# Substitutions at the interface of a nanobody and a putative Se/S carrier domain

The surface covered by the nanobody (VHH) consisted of strands and adjoining loops, where hydrophobic side chains lay among basic ones. It belonged to a putative Se/S carrier protein-like domain-containing protein from Chloroflexota. All structures and binding outcomes described here came from computation rather than experiment.

Target sequence: MAKTFSVLLFHTSSHAIRAEKLLEEKGTACKLIPVPRHLSSDCGVCVRVRRQDRDKAEKLLEGAGVEVVEVHDL

Starting nanobody: QVQLQESGGGLVQAGGSLRLSCAVSGISVIYLDMYWYRQAPGKQRELVAIIESDGSIAYADSAKGRFTISRDNTKNTVYLQMDNLKPEDTAVYYCNAIRLLQSYWGQGTQVTVSS

Computed backbone of the complex, before any changes:
């Protein structure tokens, strides 16, 4: 496994906050963090998940209508 | 104001060791999630290790078994001990501190590993 975490990027801080709450409610470990300096984003916050949870998190958010703009493995 | 200063980089032969320091001023390290990143020439910046405020630690696969992150609360400093260094570890190493949703970065310290 080459990477330990992924970050999910969103259009707005409200999307990121909603995503973090939804993932928490569904039992997926996550954390709201500032977007790392080397990544470009529409807003300044993103959601960090374990790399193994990346695909599951994307599916959960899609099913709830929360759009993920980009995904980056750290 | 919160400031980060990396130090401890330098030139070392393969198989050698270095200890990087990230000295923090303006806030106690106990409130910070601390990340080490590195960037080799021509490559994207990549995560190396994390120590979170609660003491949780994670490593990138490239660092596991060779690198150790630690925190000294009395010196307000986070360390990256790098053992068995390889030429592939040559990079600028950056510390990044996060408090709540605020992010602080150091200027980086160069590590060069010669064969």
């Amino acid at each position: 496994m080459a990477k330990t975490f992924s970050v999910l990027l969103f259009h707005t801080s409200s999307h990121a906050i909603r995503a973090e709450k939804l993932l928490e409610e569904k039992g997926t470990a996550c954390k709201l963090i500032p977007v790392p300096r080397h990544l470009s984003s529409d807003c300044g916050v993103c959601v960090r998940v374990r790399r193994q949870d990346r695909d599951k998190a994307e599916k959960l958010l899609e099913g709830a209508g929360v759009e993920v703009v980009e995904v980056h493995d750290l | 104001q919160v400031q980060l200063q990396e130090s401890g980089g330098g030139l070392v032969q393969a198989g050698g060791s270095l200890r990087l320091s990230c000295a923090v001023s303006g806030i106690s390290v106990i409130y910070l999630d601390m990340y080490w990143y590195r960037q080799a020439p021509g490559k994207q910046r990549e995560l190396v290790a994390i120590i979170e405020s609660d003491g949780s630690i994670a490593y990138a696969d490239s660092a596991k078994g060779r690198f150790t992150i630690s925190r000294d609360n009395t010196k307000n400093t986070v360390y990256l001990q790098m053992d068995n260094l390889k030429p592939e570890d040559t990079a600028v190493y950056y510390c990044n501190a996060i408090r709540l949703l605020q992010s602080y970065w150091g200027q980086g310290t160069q590590v060069t590993v010669s064969s």

Residues were numbered sequentially along each chain, not by an antibody scheme. Initially, CDR1 met target K31 and R48, CDR2 reached those residues as well as T4 and F5, and CDR3 covered L32 to P34 and V45. The framework rested against the target's P36 to H38 loop and L74. Each variant was compared with its parent, the best design at that point.

## 1. E52D and S56I

In CDR2, E52 had formed salt bridges with target K31 and R48, whereas S56 had no stable contact. Together, E52D and S56I were predicted to make the nanobody bind far more tightly, and this variant became the parent.

The pose shifted. D52 kept the bridge to R48 and touched target F5, while I56 lay against F5 and R50. Binder D33 gained a bridge to R48 and binder Y37 a hydrogen bond to the backbone of target R37, although binder Y35, R45 and L47 each lost a contact. Better burial of F5 plausibly contributed, but neither substitution could be credited alone.

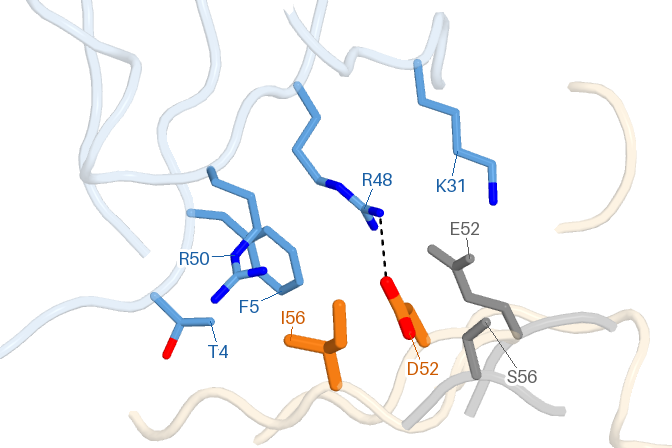
E52D and S56I near target T4, F5, K31, R48 and R50, with old side chains gray, new ones orange and target residues blue. These views use one predicted model apiece and draw its polar contacts as dashes; only those that persist from model to model count as bonds in the text.

## 2. Y35D

Y35D replaced a CDR1 tyrosine that only grazed target I33. Predicted affinity turned out lower. D35 found no lasting partner, and binder R45 no longer rested on target R37. The ring may have supported neighboring binder side chains, since its direct contact hardly explained the loss.

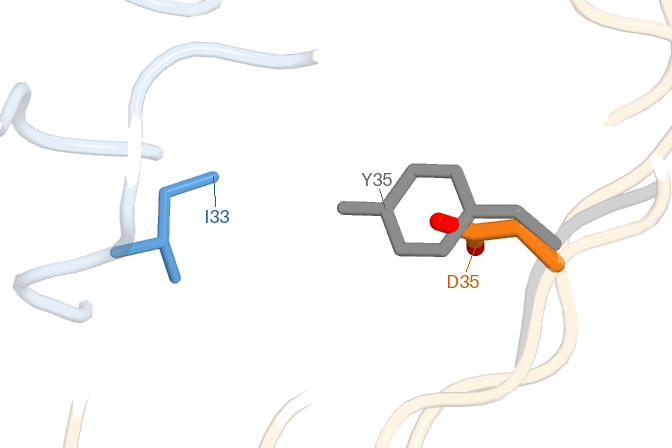
Y35D beside target I33.

## 3. D52E and I56T

D52E and I56T altered two CDR2 residues that shared target F5 and engaged R48 and R50, respectively. In the model, the pair seemed to hurt binding severely. No reliable pose emerged. A longer acid might have fitted poorly, or threonine might have covered F5 less well, but this variant could not separate the two effects.

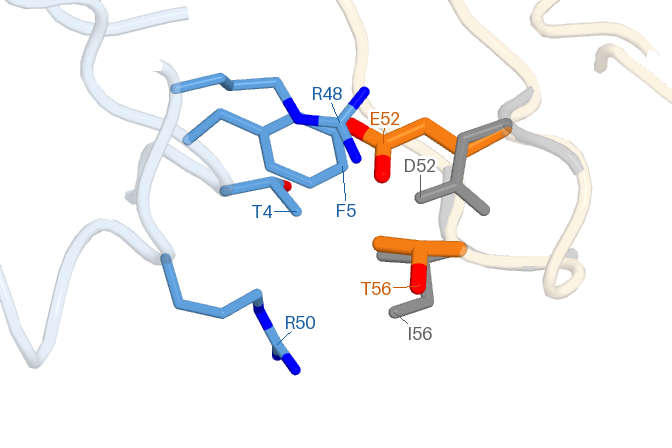
D52E and I56T laid onto the parent's pose, with target T4, F5, R48 and R50.

## 4. L101N

L101 in CDR3 lay against target L32, I33 and P34. When introduced into the parent, L101N greatly impaired predicted binding. The nanobody could not be placed with confidence. Asparagine is close to leucine in size, which suggested that its polar amide was ill suited to this hydrophobic patch.

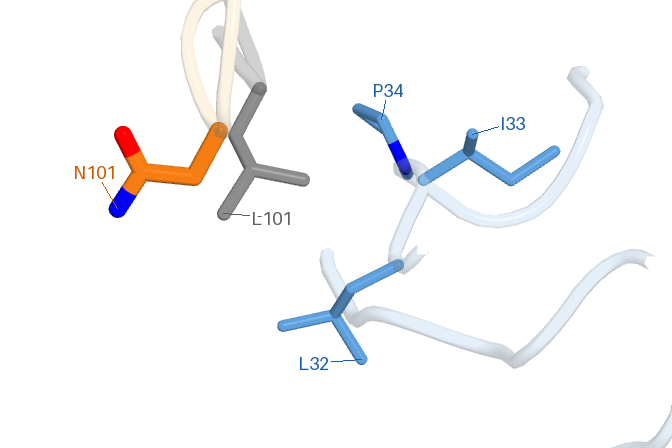
L101N beside target L32, I33 and P34.

## 5. D52K

D52K reversed the charge of the CDR2 residue that paired with target R48 and touched F5. This variant fell far short of the parent in computed binding. Its pose was uncertain, but replacing a salt bridge with repulsion from R48 was a likely cause.

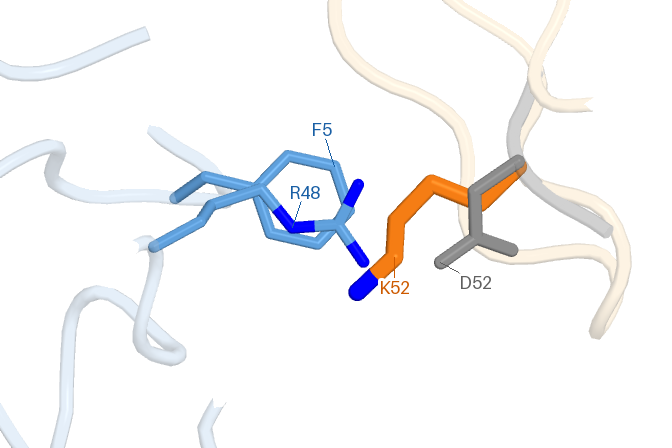
D52K superimposed on the parent's pose, with target F5 and R48.

## 6. I56N

I56N put an amide where the CDR2 isoleucine had covered target F5 and R50. The nanobody was predicted to hold the target far less tightly. No dependable arrangement was found, perhaps because asparagine prefers water to the nonpolar surface of a phenyl ring.

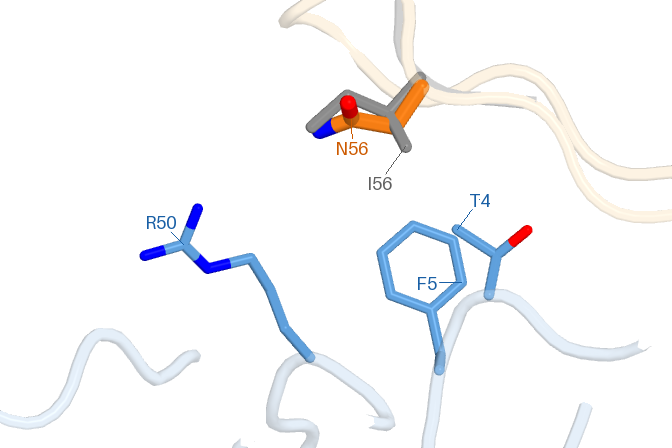
I56N near target T4, F5 and R50.

## 7. L101G

L101G removed the CDR3 side chain that met target L32, I33 and P34. Computed affinity came out much lower, and no binding mode could be assigned. Glycine presumably left the patch uncovered and may also have loosened the loop.

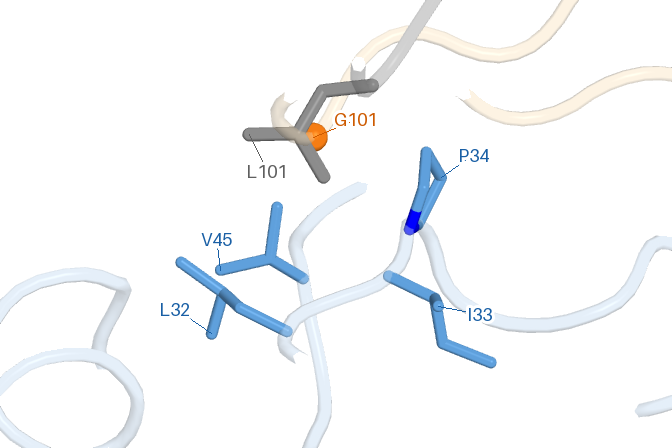
L101G with target L32, I33, P34 and V45.

## 8. I56L

I56L exchanged the CDR2 residue lying on target F5 and R50 for its isomer. The substitution appeared to hurt modelled binding. Leucine reached both residues, but binder A58 lost its contact with target T4, as did binder R45 with target R37. Hydrophobicity alone therefore seemed insufficient, and isoleucine's branching may have seated the nanobody better.

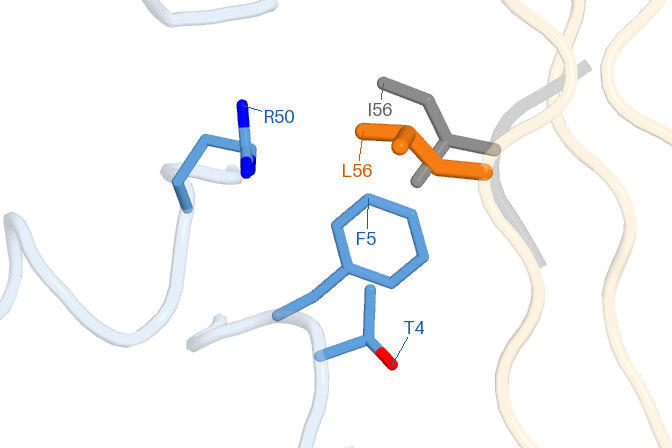
I56L beside target T4, F5 and R50.

## 9. I56A

I56A shortened the same side chain, which spanned target F5 and R50, to a methyl group. Its introduction impaired predicted binding. Alanine retained F5 but not R50, and binder A58 again lost target T4. The penalty was milder than with asparagine, suggesting that a small nonpolar group was easier to accommodate than a polar one.

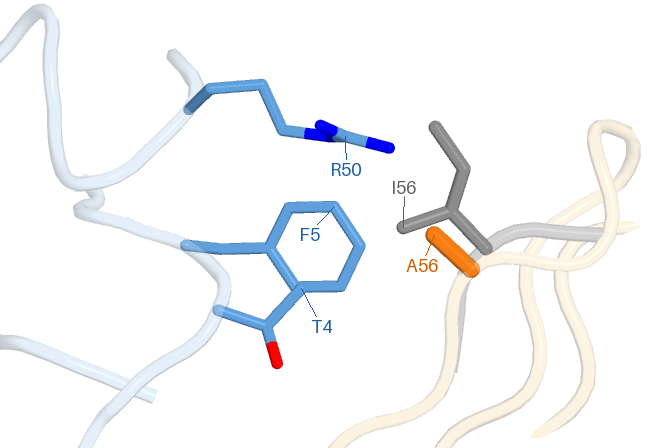
I56A with target T4, F5 and R50.

## 10. D52I and I98Y

D52I removed the CDR2 acid that contacted target R48 and F5, while I98Y enlarged a CDR3 residue resting on P34. The variant carrying both greatly underperformed the parent in predicted binding. It adopted a different pose, with I52 on target S13 and S14, and Y98 against D42, C43 and G44 and hydrogen bonded to the S41 backbone. These contacts apparently could not replace the original ones, though neither substitution could be blamed individually.

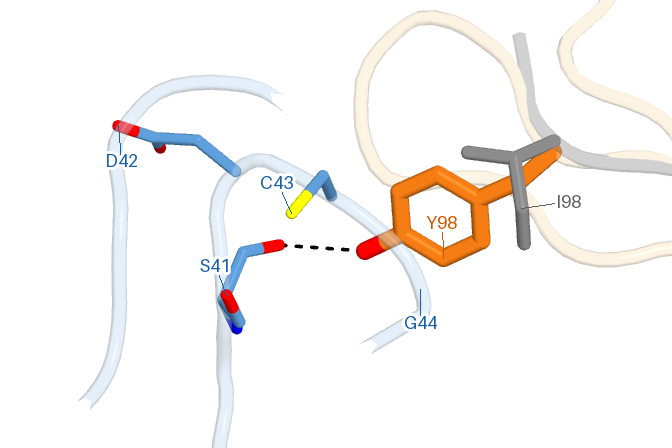
I98Y near target S41, D42, C43 and G44, with the parent laid onto the new pose.

## 11. L100G

L100G removed a CDR3 side chain that had no persistent contact with the target. It was predicted to make the nanobody bind more tightly, and this variant became the parent. G100 only brushed target L32, I33 and P34, too lightly to explain the gain. Glycine's backbone freedom may have helped the adjacent L101 settle onto its patch.

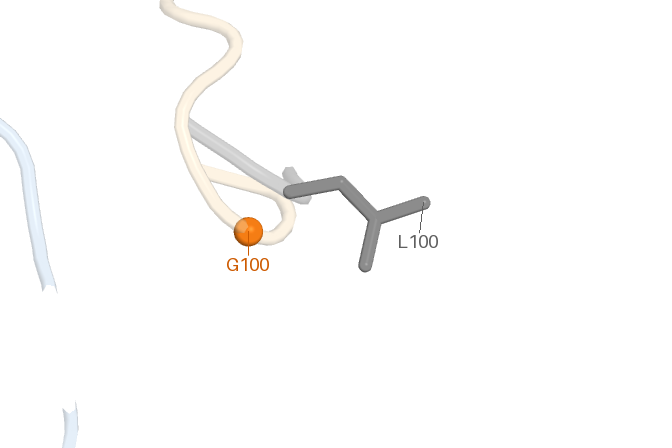
L100G, with no target residue close enough to be drawn.

## 12. I50W

I50W enlarged a CDR2 residue that sat against target F5 and L74. Expected affinity proved far lower than that of the new parent. No trustworthy pose was obtained, but the indole was plausibly too bulky for the space that isoleucine had filled.

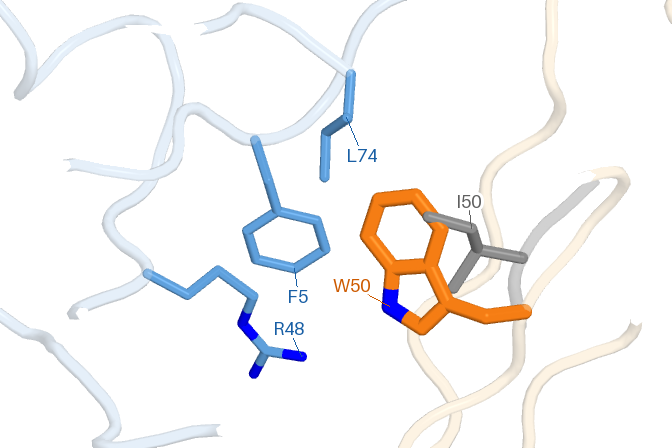
I50W near target F5, R48 and L74.

## 13. I56T and L101I

I56T changed the CDR2 contact with target F5 and R50, and L101I changed the CDR3 contact with L32, I33, P34 and, in this parent, V45. The combination seemed to damage computed binding badly. T56 kept only F5, and I101 only L32 and V45, although binder D52 gained a salt bridge to target K31. Poorer packing probably outweighed that gain, but the share of each substitution was unresolved.

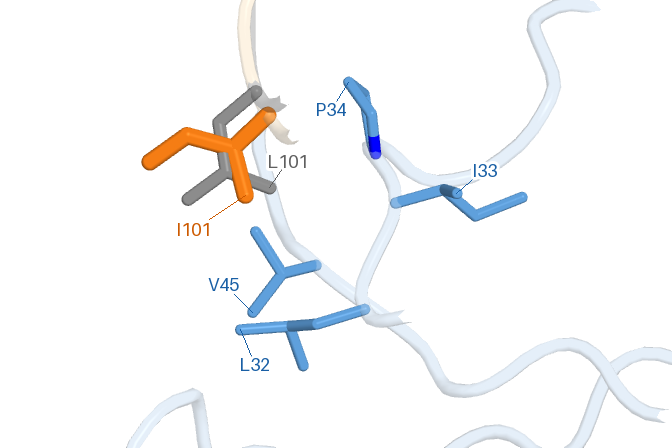
L101I beside target L32, I33, P34 and V45.

## 14. L101W

L101W placed a large aromatic group where the CDR3 leucine had covered target L32, I33, P34 and V45. When introduced, it strongly impaired modelled binding. Tryptophan kept L32 and V45 and reached target I17, but lost I33 and P34. The patch thus appeared to favor leucine's shape over additional hydrophobic area.

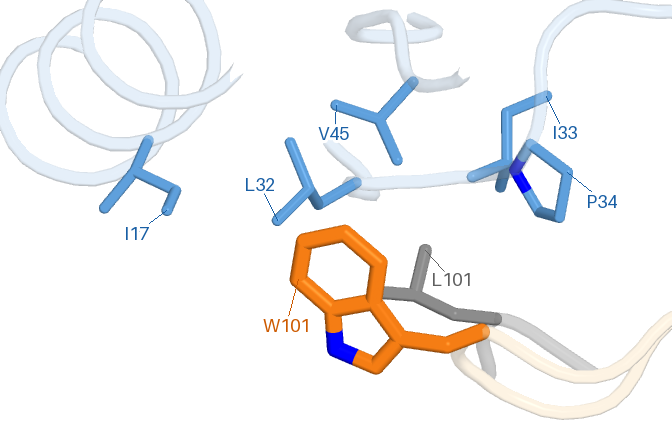
L101W with target I17, L32, I33, P34 and V45.

## 15. I50L and D52A

In CDR2, I50L reshaped the contact with target F5 and L74, and D52A removed the carboxylate paired with R48. This variant trailed far behind the parent in predicted binding and had no well-defined pose. Loss of the salt bridge would fit the results with lysine and isoleucine at position 52, although I50L may also have contributed.

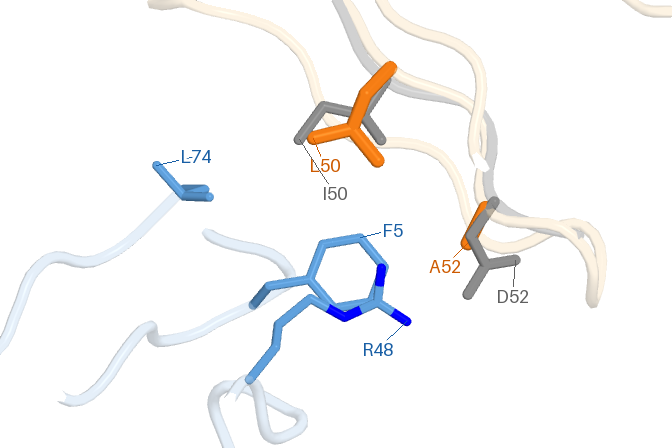
I50L and D52A laid onto the parent's pose, with target F5, R48 and L74.

## 16. I56T

I56T alone replaced the CDR2 isoleucine on target F5 and R50 with a smaller, hydroxyl-bearing residue. The nanobody was predicted to bind far less tightly, and its placement was uncertain. Threonine shares isoleucine's β-branching, so branching without sufficient nonpolar surface seemed inadequate. This substitution could have accounted for the losses in variants 3 and 13, leaving the separate effects of D52E and L101I unknown.

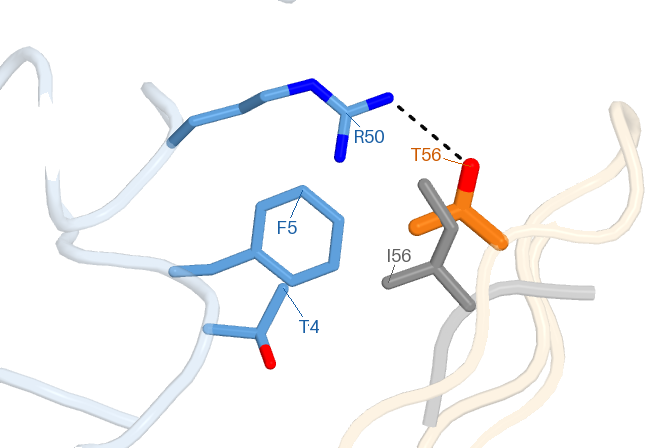
I56T near target T4, F5 and R50.

## The final design and the preferences of the target

The best design was variant 11, which carried E52D, S56I and L100G. It was predicted to bind far better than the starting nanobody, with a confidently modelled interface.

Final sequence: QVQLQESGGGLVQAGGSLRLSCAVSGISVIYLDMYWYRQAPGKQRELVAIIDSDGIIAYADSAKGRFTISRDNTKNTVYLQMDNLKPEDTAVYYCNAIRGLQSYWGQGTQVTVSS

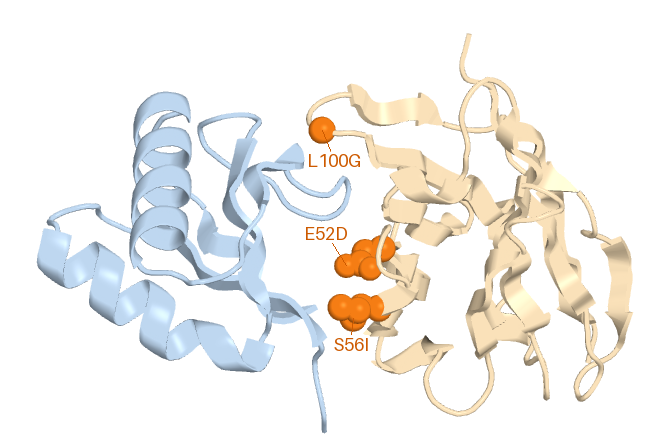
The final complex, with the target pale blue, the binder pale orange and the side chains that differ from the start as orange spheres.

The predictions favored two closely fitted hydrophobic contacts. In CDR2, I50 lay on target F5 and L74, and I56 on F5 and R50. In CDR3, L101 covered target L32, I33, P34 and V45, with I98 also on P34 and glycine preferred to leucine at position 100. Acidic residues complemented the basic surface, binder D33 pairing with target K31 and R48, and D52 with R48. Framework Y37 and W105 contacted target R37, although these two, like D33, were never varied.

The computed results favored keeping isoleucine at binder positions 50 and 56, aspartate at 52 and leucine at 101, and preferred tyrosine to aspartate at 35. They argued against a positive charge at 52, and probably a neutral residue there too. They also disfavored polar or shortened side chains at 56 and 101, and the bulk of tryptophan at 50 or 101.